Editing a nanobody against a Hirschia thioesterase superfamily protein

The target, a thioesterase superfamily protein from Hirschia: MDNRHSIPNGFVPIVDRGPLVDLLGPFYRYQSKDNTSPKTFGFMPENRHTNNLGFMHGGMISTLLDVFMAQALSEIYDQKLVTLTLKIEFHHVIMIGKWVEAEVTLNKVSDNLTTISATLNSRNRVCASAIGSFKLFKR

The starting nanobody: QVQLQESGGGLVQAGGSLRLSCAASGSSISGLAVGWYRQAPGKQREFVAISYKGKIYYAGSVKGRFTISRDNAKNTVYLQMNSLEPEDTAVYYCNVERRRRQYWGQGTQVTVSA

The predicted pose of the binder on its target:
Amino acid sequence: MDNRHSIPNGFVPIVDRGPLVDLLGPFYRYQSKDNTSPKTFGFMPENRHTNNLGFMHGGMISTLLDVFMAQALSEIYDQKLVTLTLKIEFHHVIMIGKWVEAEVTLNKVSDNLTTISATLNSRNRVCASAIGSFKLFKR
Amino acid sequence: QVQLQESGGGLVQAGGSLRLSCAASGSSISGLAVGWYRQAPGKQREFVAISYKGKIYYAGSVKGRFTISRDNAKNTVYLQMNSLEPEDTAVYYCNVERRRRQYWGQGTQVTVSA
């Protein structure tokens, strides 16, 4: 089934973020007029993102969180960035065909280090949460 | 700076077709994310189609009816709109993303009458 019909209004595909995003996407960002926190992102799980039991792989959940945290930074800062740490807690399974929204908050930002928190939400519950840190490189 | 100019809008009967064009200047669009968005009166601007590195994305409401394409040699982006419905009435905007900046045209009006 084509899941584009269930994508909520205001979400736009994320492009130009490298071959992993191209392969595993579409990943969505919420179109916002400002850079306020938290930033909202979205994803619709398909069979290719899940194991044989219909649950999203933990590695795919980790990829979503990393991609969305990096995207949130990239929407604000023009610097190259890399992930330094990513700590994830898995609370509930995520099912194919059930819309996933991420809320991403930039907690501490300095010239060369940023700390970020995020949640993944599906079916009216927090399914995963994470804290990450990223290094920002000089231009 | 990328400058964008849309053309090809107009009035068309339901079931008809239009082809929108977007001429880009100031920079080549080769390798860039290009797309079309639309805004109907009283609604938020919504994405219609995006083309990037051989991947094409469509909003669910237009999939199968609209086709985005580009001609990098002419530095131009197109939107072929077939089987138009009154709900497609909107101002259509061309969009290019370059170095994490979004560039927008001024828009072209498409009106679909019953």

The site combined a nonpolar patch (target Val12, Pro13, Val15 and Pro26) with charged neighbours (target Asp16, Arg17 and Asp22). Numbering runs sequentially along each chain, not by an antibody scheme. All structures and changes in binding were computed, not measured. Each trial edited the best design so far, and edits were carried forward only where stated.

Trial 1 made Y57Q and Y58Q. Binder Tyr57 lay against target Pro13, Val15 and Pro26, while Tyr58 had no steady partner. The mutations severely compromised predicted affinity. No reliable pose emerged, perhaps because the patch lost an aromatic cover.

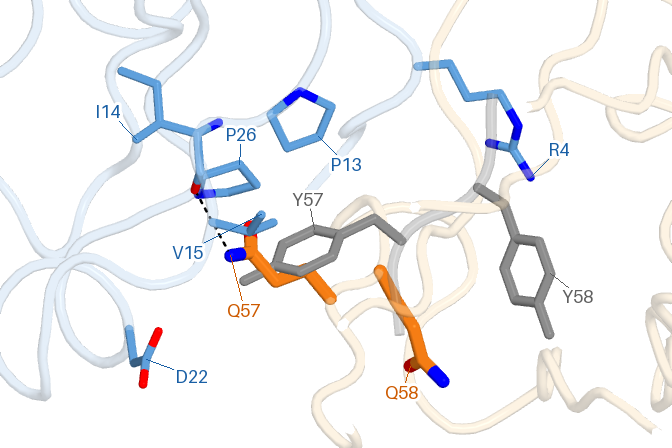
Y57Q and Y58Q near target Pro13, Val15 and Pro26, with old side chains gray, new ones orange and target residues blue. Here and below, any dashes link polar atoms that lie close in one sampled model; some don't hold up in repeat predictions, and the text doesn't count them.

Trial 2 combined K55I, Y57F and R99G. Besides Tyr57's contacts, binder Lys55 hydrogen-bonded to target Asp22's backbone, and Arg99 grazed target Asp78. Introducing them kept predicted affinity about level. Binder Phe57 still covered target Pro13, and Gly99's backbone bonded to target Asp16, but Tyr52 lost its bond there. Gains and losses may have cancelled.

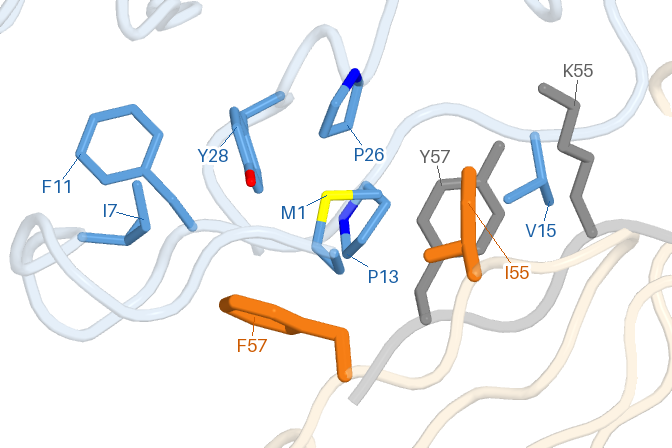
Y57F and K55I near target Met1, Ile7, Pro13 and Tyr28.

Trial 3 made Y58N, R99G and R100I. Of these binder residues, Arg100 was most engaged, touching target Ser74 near the like-charged Arg17. Predicted affinity went up, and the edits were kept. Binder Gly99's backbone bonded to target Asp16 and Arg17, and Ile100 met target Ser74 and Asp78. Less repulsion and a more flexible loop plausibly helped.

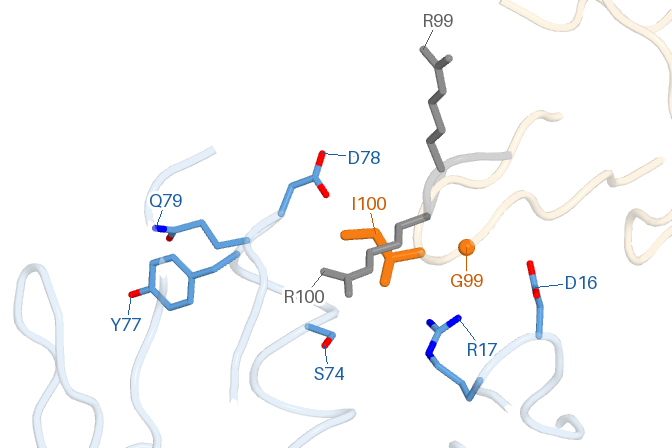
R100I and R99G near target Asp16, Arg17, Ser74 and Asp78.

Trial 4 paired A33G and Q102R. Binder Ala33 rested on target Val15, and Gln102 brushed target Arg29. The pair was predicted to be favorable and was kept. Binder Arg102 formed a salt bridge with target Glu75, which may have outweighed its closeness to target Arg17 and Arg29, though framework contacts also shifted.

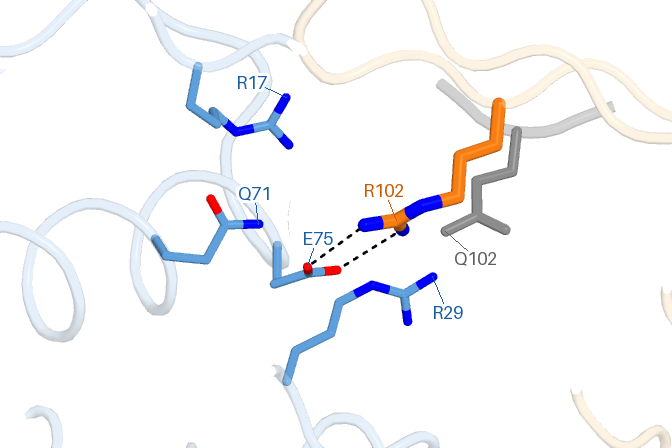
Q102R near target Arg17, Arg29 and Glu75.

Trial 5 made G33D, Y52F and G99V. Binder Gly33 grazed target Val15, Tyr52 hydrogen-bonded to target Asp16 and Asp22, and Gly99 held its backbone bonds. Compared with the best design so far, the variant showed a large predicted loss of affinity. It had no dependable pose, and the missing hydroxyl or either replaced glycine could have been responsible.

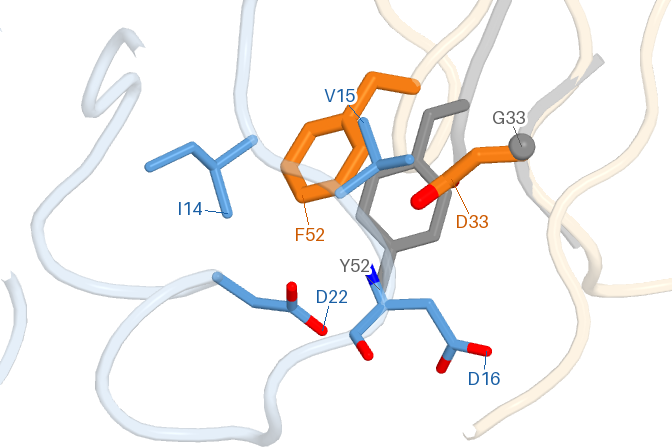
Y52F and G33D, laid onto the earlier pose, near target Val15, Asp16 and Asp22.

Trial 6 combined Y52I, E97D and G99N, altering both of those hydrogen-bonding residues and binder Glu97, which touched target Val15 and paired with target Arg29. With these edits, modelled association deteriorated sharply. No convincing pose remained to show why.

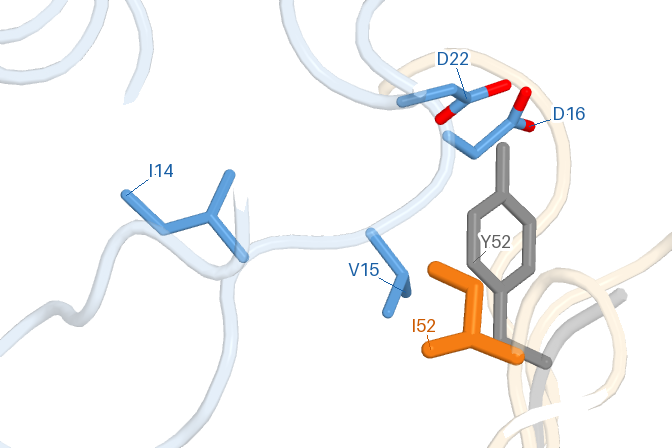
Y52I, laid onto the earlier pose, near target Val15, Asp16 and Asp22.

Trial 7 made V34A, I56L and the reversion N58Y, all at positions without steady target contacts. The mutations boosted predicted affinity and were kept. None gained a partner, but binder Ile50 now reached target Val15, suggesting an indirect effect.

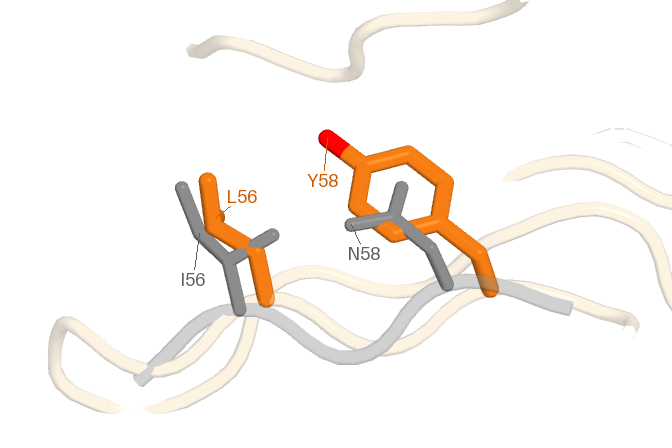
I56L and N58Y, with no target residue close enough to draw.

Trial 8 paired I50Y and G99D. Binder Ile50 sat on target Pro13 and Val15, and Gly99 bonded to target Asp16. Introducing the pair greatly lowered predicted affinity. The pose became uncertain, possibly through crowding at the patch or repulsion between aspartates.

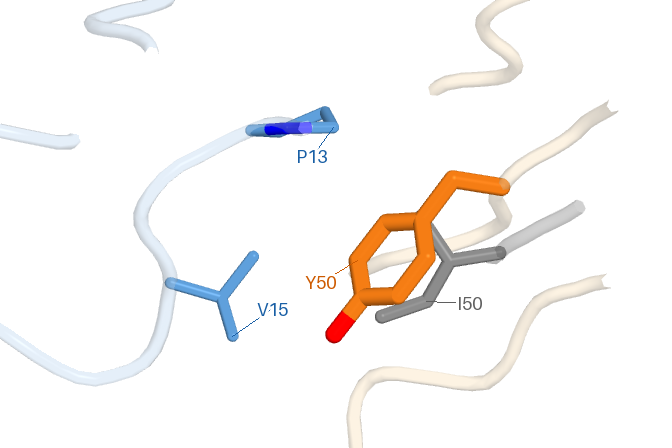
I50Y near target Pro13 and Val15.

Trial 9 made I50L, Y57N and R98T. Binder Ile50 and Tyr57 together covered target Pro13, Val15 and Pro26, while Arg98 skimmed target Asp16. Predicted affinity went down. Binder Leu50 and Asn57 held only target Pro13, so thinner nonpolar coverage was a likely cause.

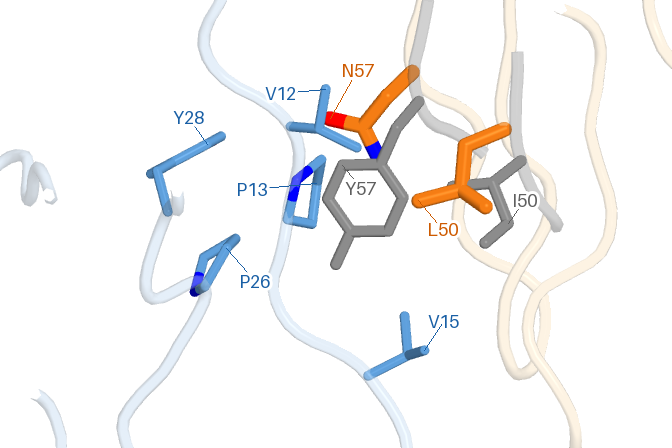
Y57N and I50L near target Pro13, Val15 and Pro26.

Trial 10 paired I100Y and R102T. Binder Ile100 touched target Ser74 and Asp78, and Arg102 bridged to target Glu75. The prediction was unfavorable. Binder Tyr100 met target Arg17 and Ser74, but Thr102 had no steady partner, so the lost salt bridge may have mattered.

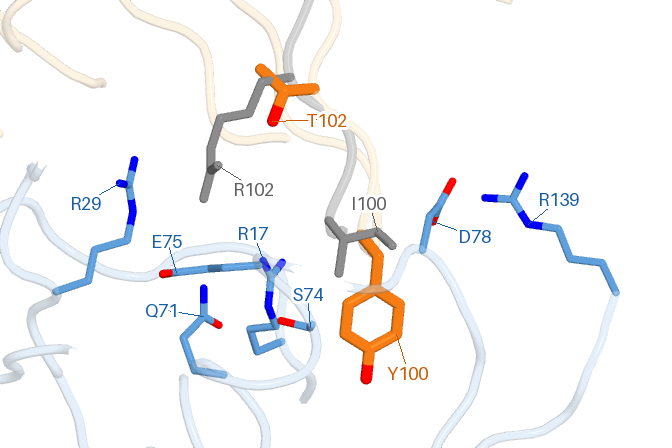
I100Y and R102T near target Arg17, Ser74 and Glu75.

Trial 11 combined I50L, K53L and K55E. Binder Ile50 covered the patch, Lys53 paired with target Asp22, and Lys55 now lacked a steady partner. Against the best design so far, the variant lost predicted affinity. Binder Glu55 paired with target Arg4, apparently too little to offset the lost bridge and Leu50's retreat from target Val15.

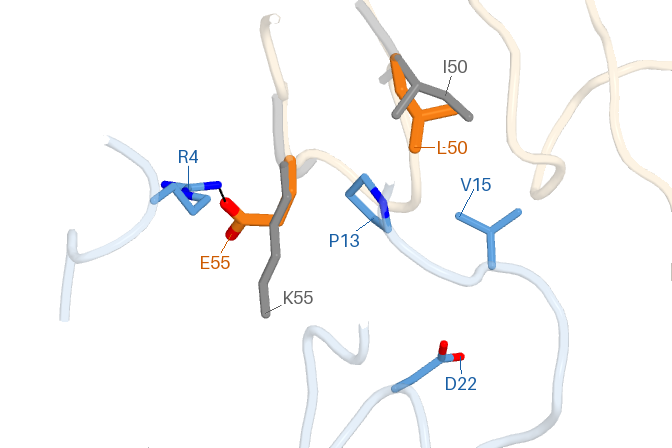
I50L and K55E near target Arg4, Pro13 and Val15.

Trial 12 made I50M and Y57F, at the binder residues covering target Pro13, Val15 and Pro26. With these edits, modelled association improved, and both were kept. Binder Met50 lay on target Val15, and Phe57 retained both prolines. Flexible methionine may have fitted better, and the ring evidently needed no hydroxyl, but neither edit was tested alone.

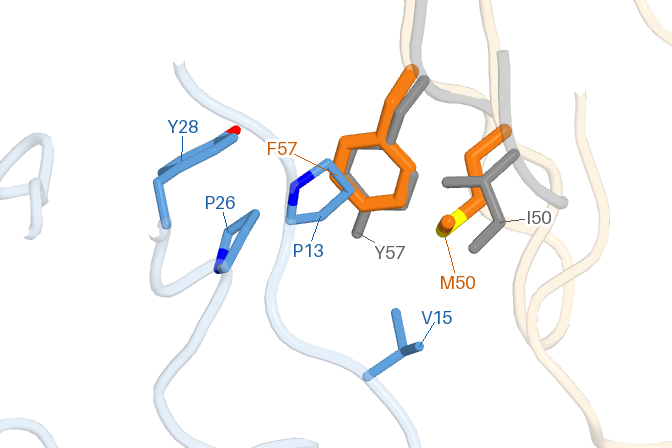
Y57F and I50M near target Pro13, Val15 and Pro26.

Trial 13 combined Y52F, F57L and I100Y. Binder Tyr52 bonded to target Asp16 and Asp22, Phe57 covered the prolines, and Ile100 touched target Ser74 and Glu75. The mutations badly compromised predicted affinity. No trustworthy pose resulted, with the missing hydroxyl again one suspect.

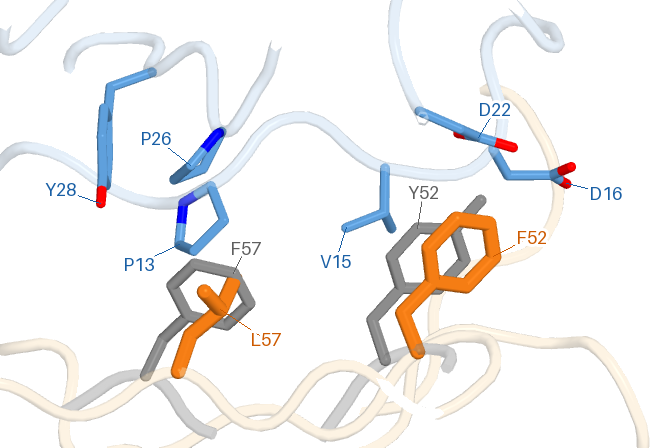
Y52F and F57L near target Pro13, Asp16, Asp22 and Pro26.

Trial 14 paired Y52V and K53R, at two binder residues engaging target Asp22. Introducing them lowered predicted affinity steeply. Binder Arg53 preserved the salt bridge, whereas Val52 reached only target Val15, pointing to the loss of tyrosine's reach and hydrogen bonds.

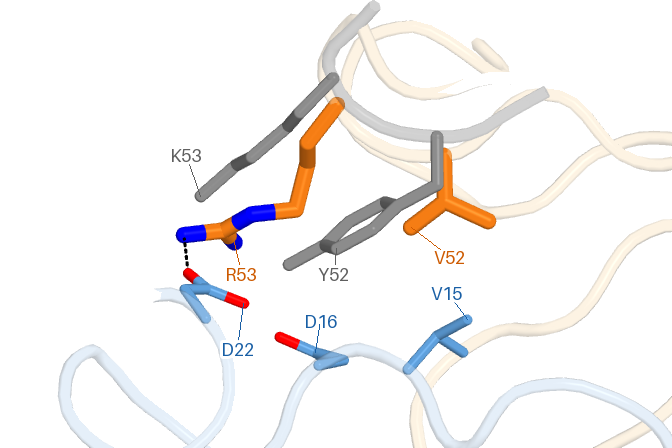
Y52V and K53R near target Val15, Asp16 and Asp22.

Trial 15 made M50W, E97Y and I100L. Binder Met50 and Glu97 shared target Val15, Glu97 bridged to target Arg29, and Ile100 touched target Ser74 and Glu75. Predicted affinity went far down. The pose was unresolved, but two bulky rings may have crowded the patch while sacrificing a charge pair.

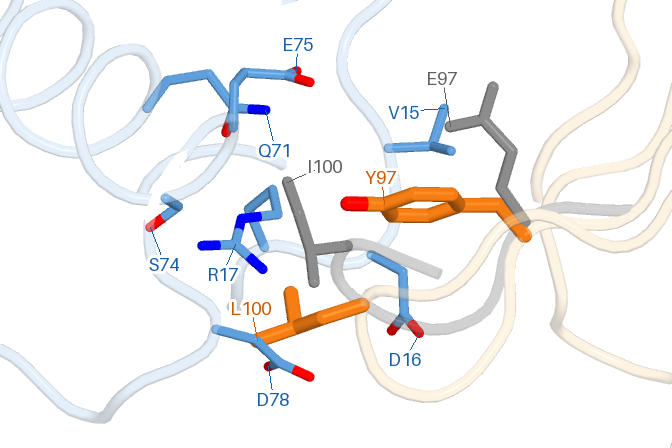
I100L and E97Y, laid onto the earlier pose, near target Val15, Ser74 and Glu75.

Trial 16 combined E97S, R101E and R102W. Binder Glu97, Arg101 and Arg102 paired with target Arg29, Asp78 and Glu75, respectively. The prediction was strongly unfavorable. All three salt bridges vanished, and binder Trp102's contact with target Arg29 and Lys33 presumably could not compensate.

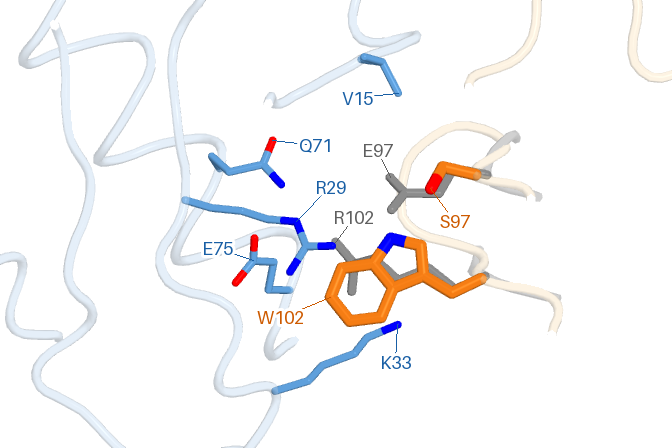
R102W and E97S near target Arg29, Lys33 and Glu75.

Trial 17 made Y52K, R98H and R102E. Binder Tyr52 bonded to target Asp16 and Asp22, Arg98 grazed the former, and Arg102 bridged to target Glu75. Relative to the best design so far, the variant showed a large predicted loss of affinity. No credible pose emerged, and losing the tyrosine and reversing a paired charge were both plausible causes.

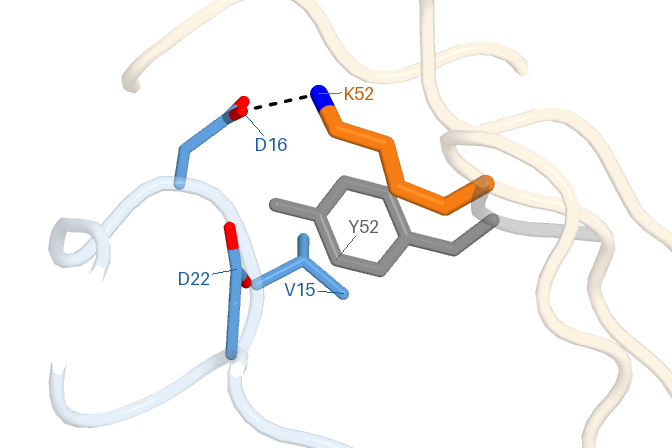
Y52K near target Val15, Asp16 and Asp22.

The best design overall came from trial 12: QVQLQESGGGLVQAGGSLRLSCAASGSSISGLGAGWYRQAPGKQREFVAMSYKGKLFYAGSVKGRFTISRDNAKNTVYLQMNSLEPEDTAVYYCNVERGIRRYWGQGTQVTVSA

It carried A33G, V34A, I50M, I56L, Y57F, R99G, R100I and Q102R, had a confidently modelled interface, and was predicted to bind far better than the start.

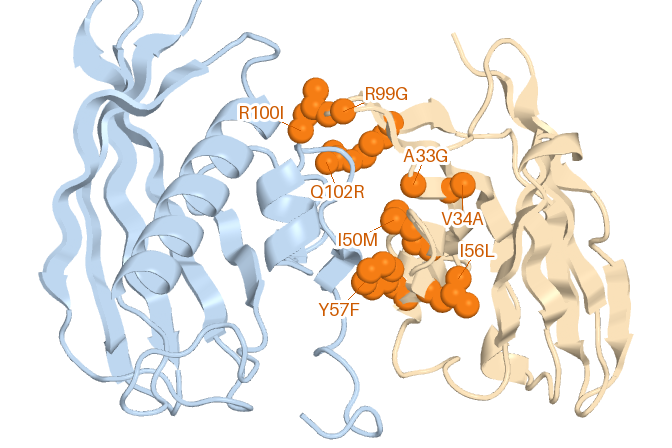
The final complex, with the target pale blue, the binder pale orange and side chains differing from the start as orange spheres.

For this target, the predictions favored nonpolar cover over the patch: binder Phe47 on target Val12 and Pro13, Met50 on target Val15, and an aromatic ring at binder position 57 across both prolines. Beside it, they favored binder Tyr52 hydrogen-bonding to target Asp16 and Asp22, Gly99 offering its backbone to target Asp16, and Ile100 against target Ser74. They also favored matched charges, with binder Lys53, Glu97, Arg101 and Arg102 facing target Asp22, Arg29, Asp78 and Glu75, respectively.

Because edits always came in groups, each position's share remained an inference. Within that limit, the predictions argued against replacing binder Tyr52 or Gly99, removing the ring at 57, placing leucine or a bulky aromatic at 50, and breaking those salt bridges.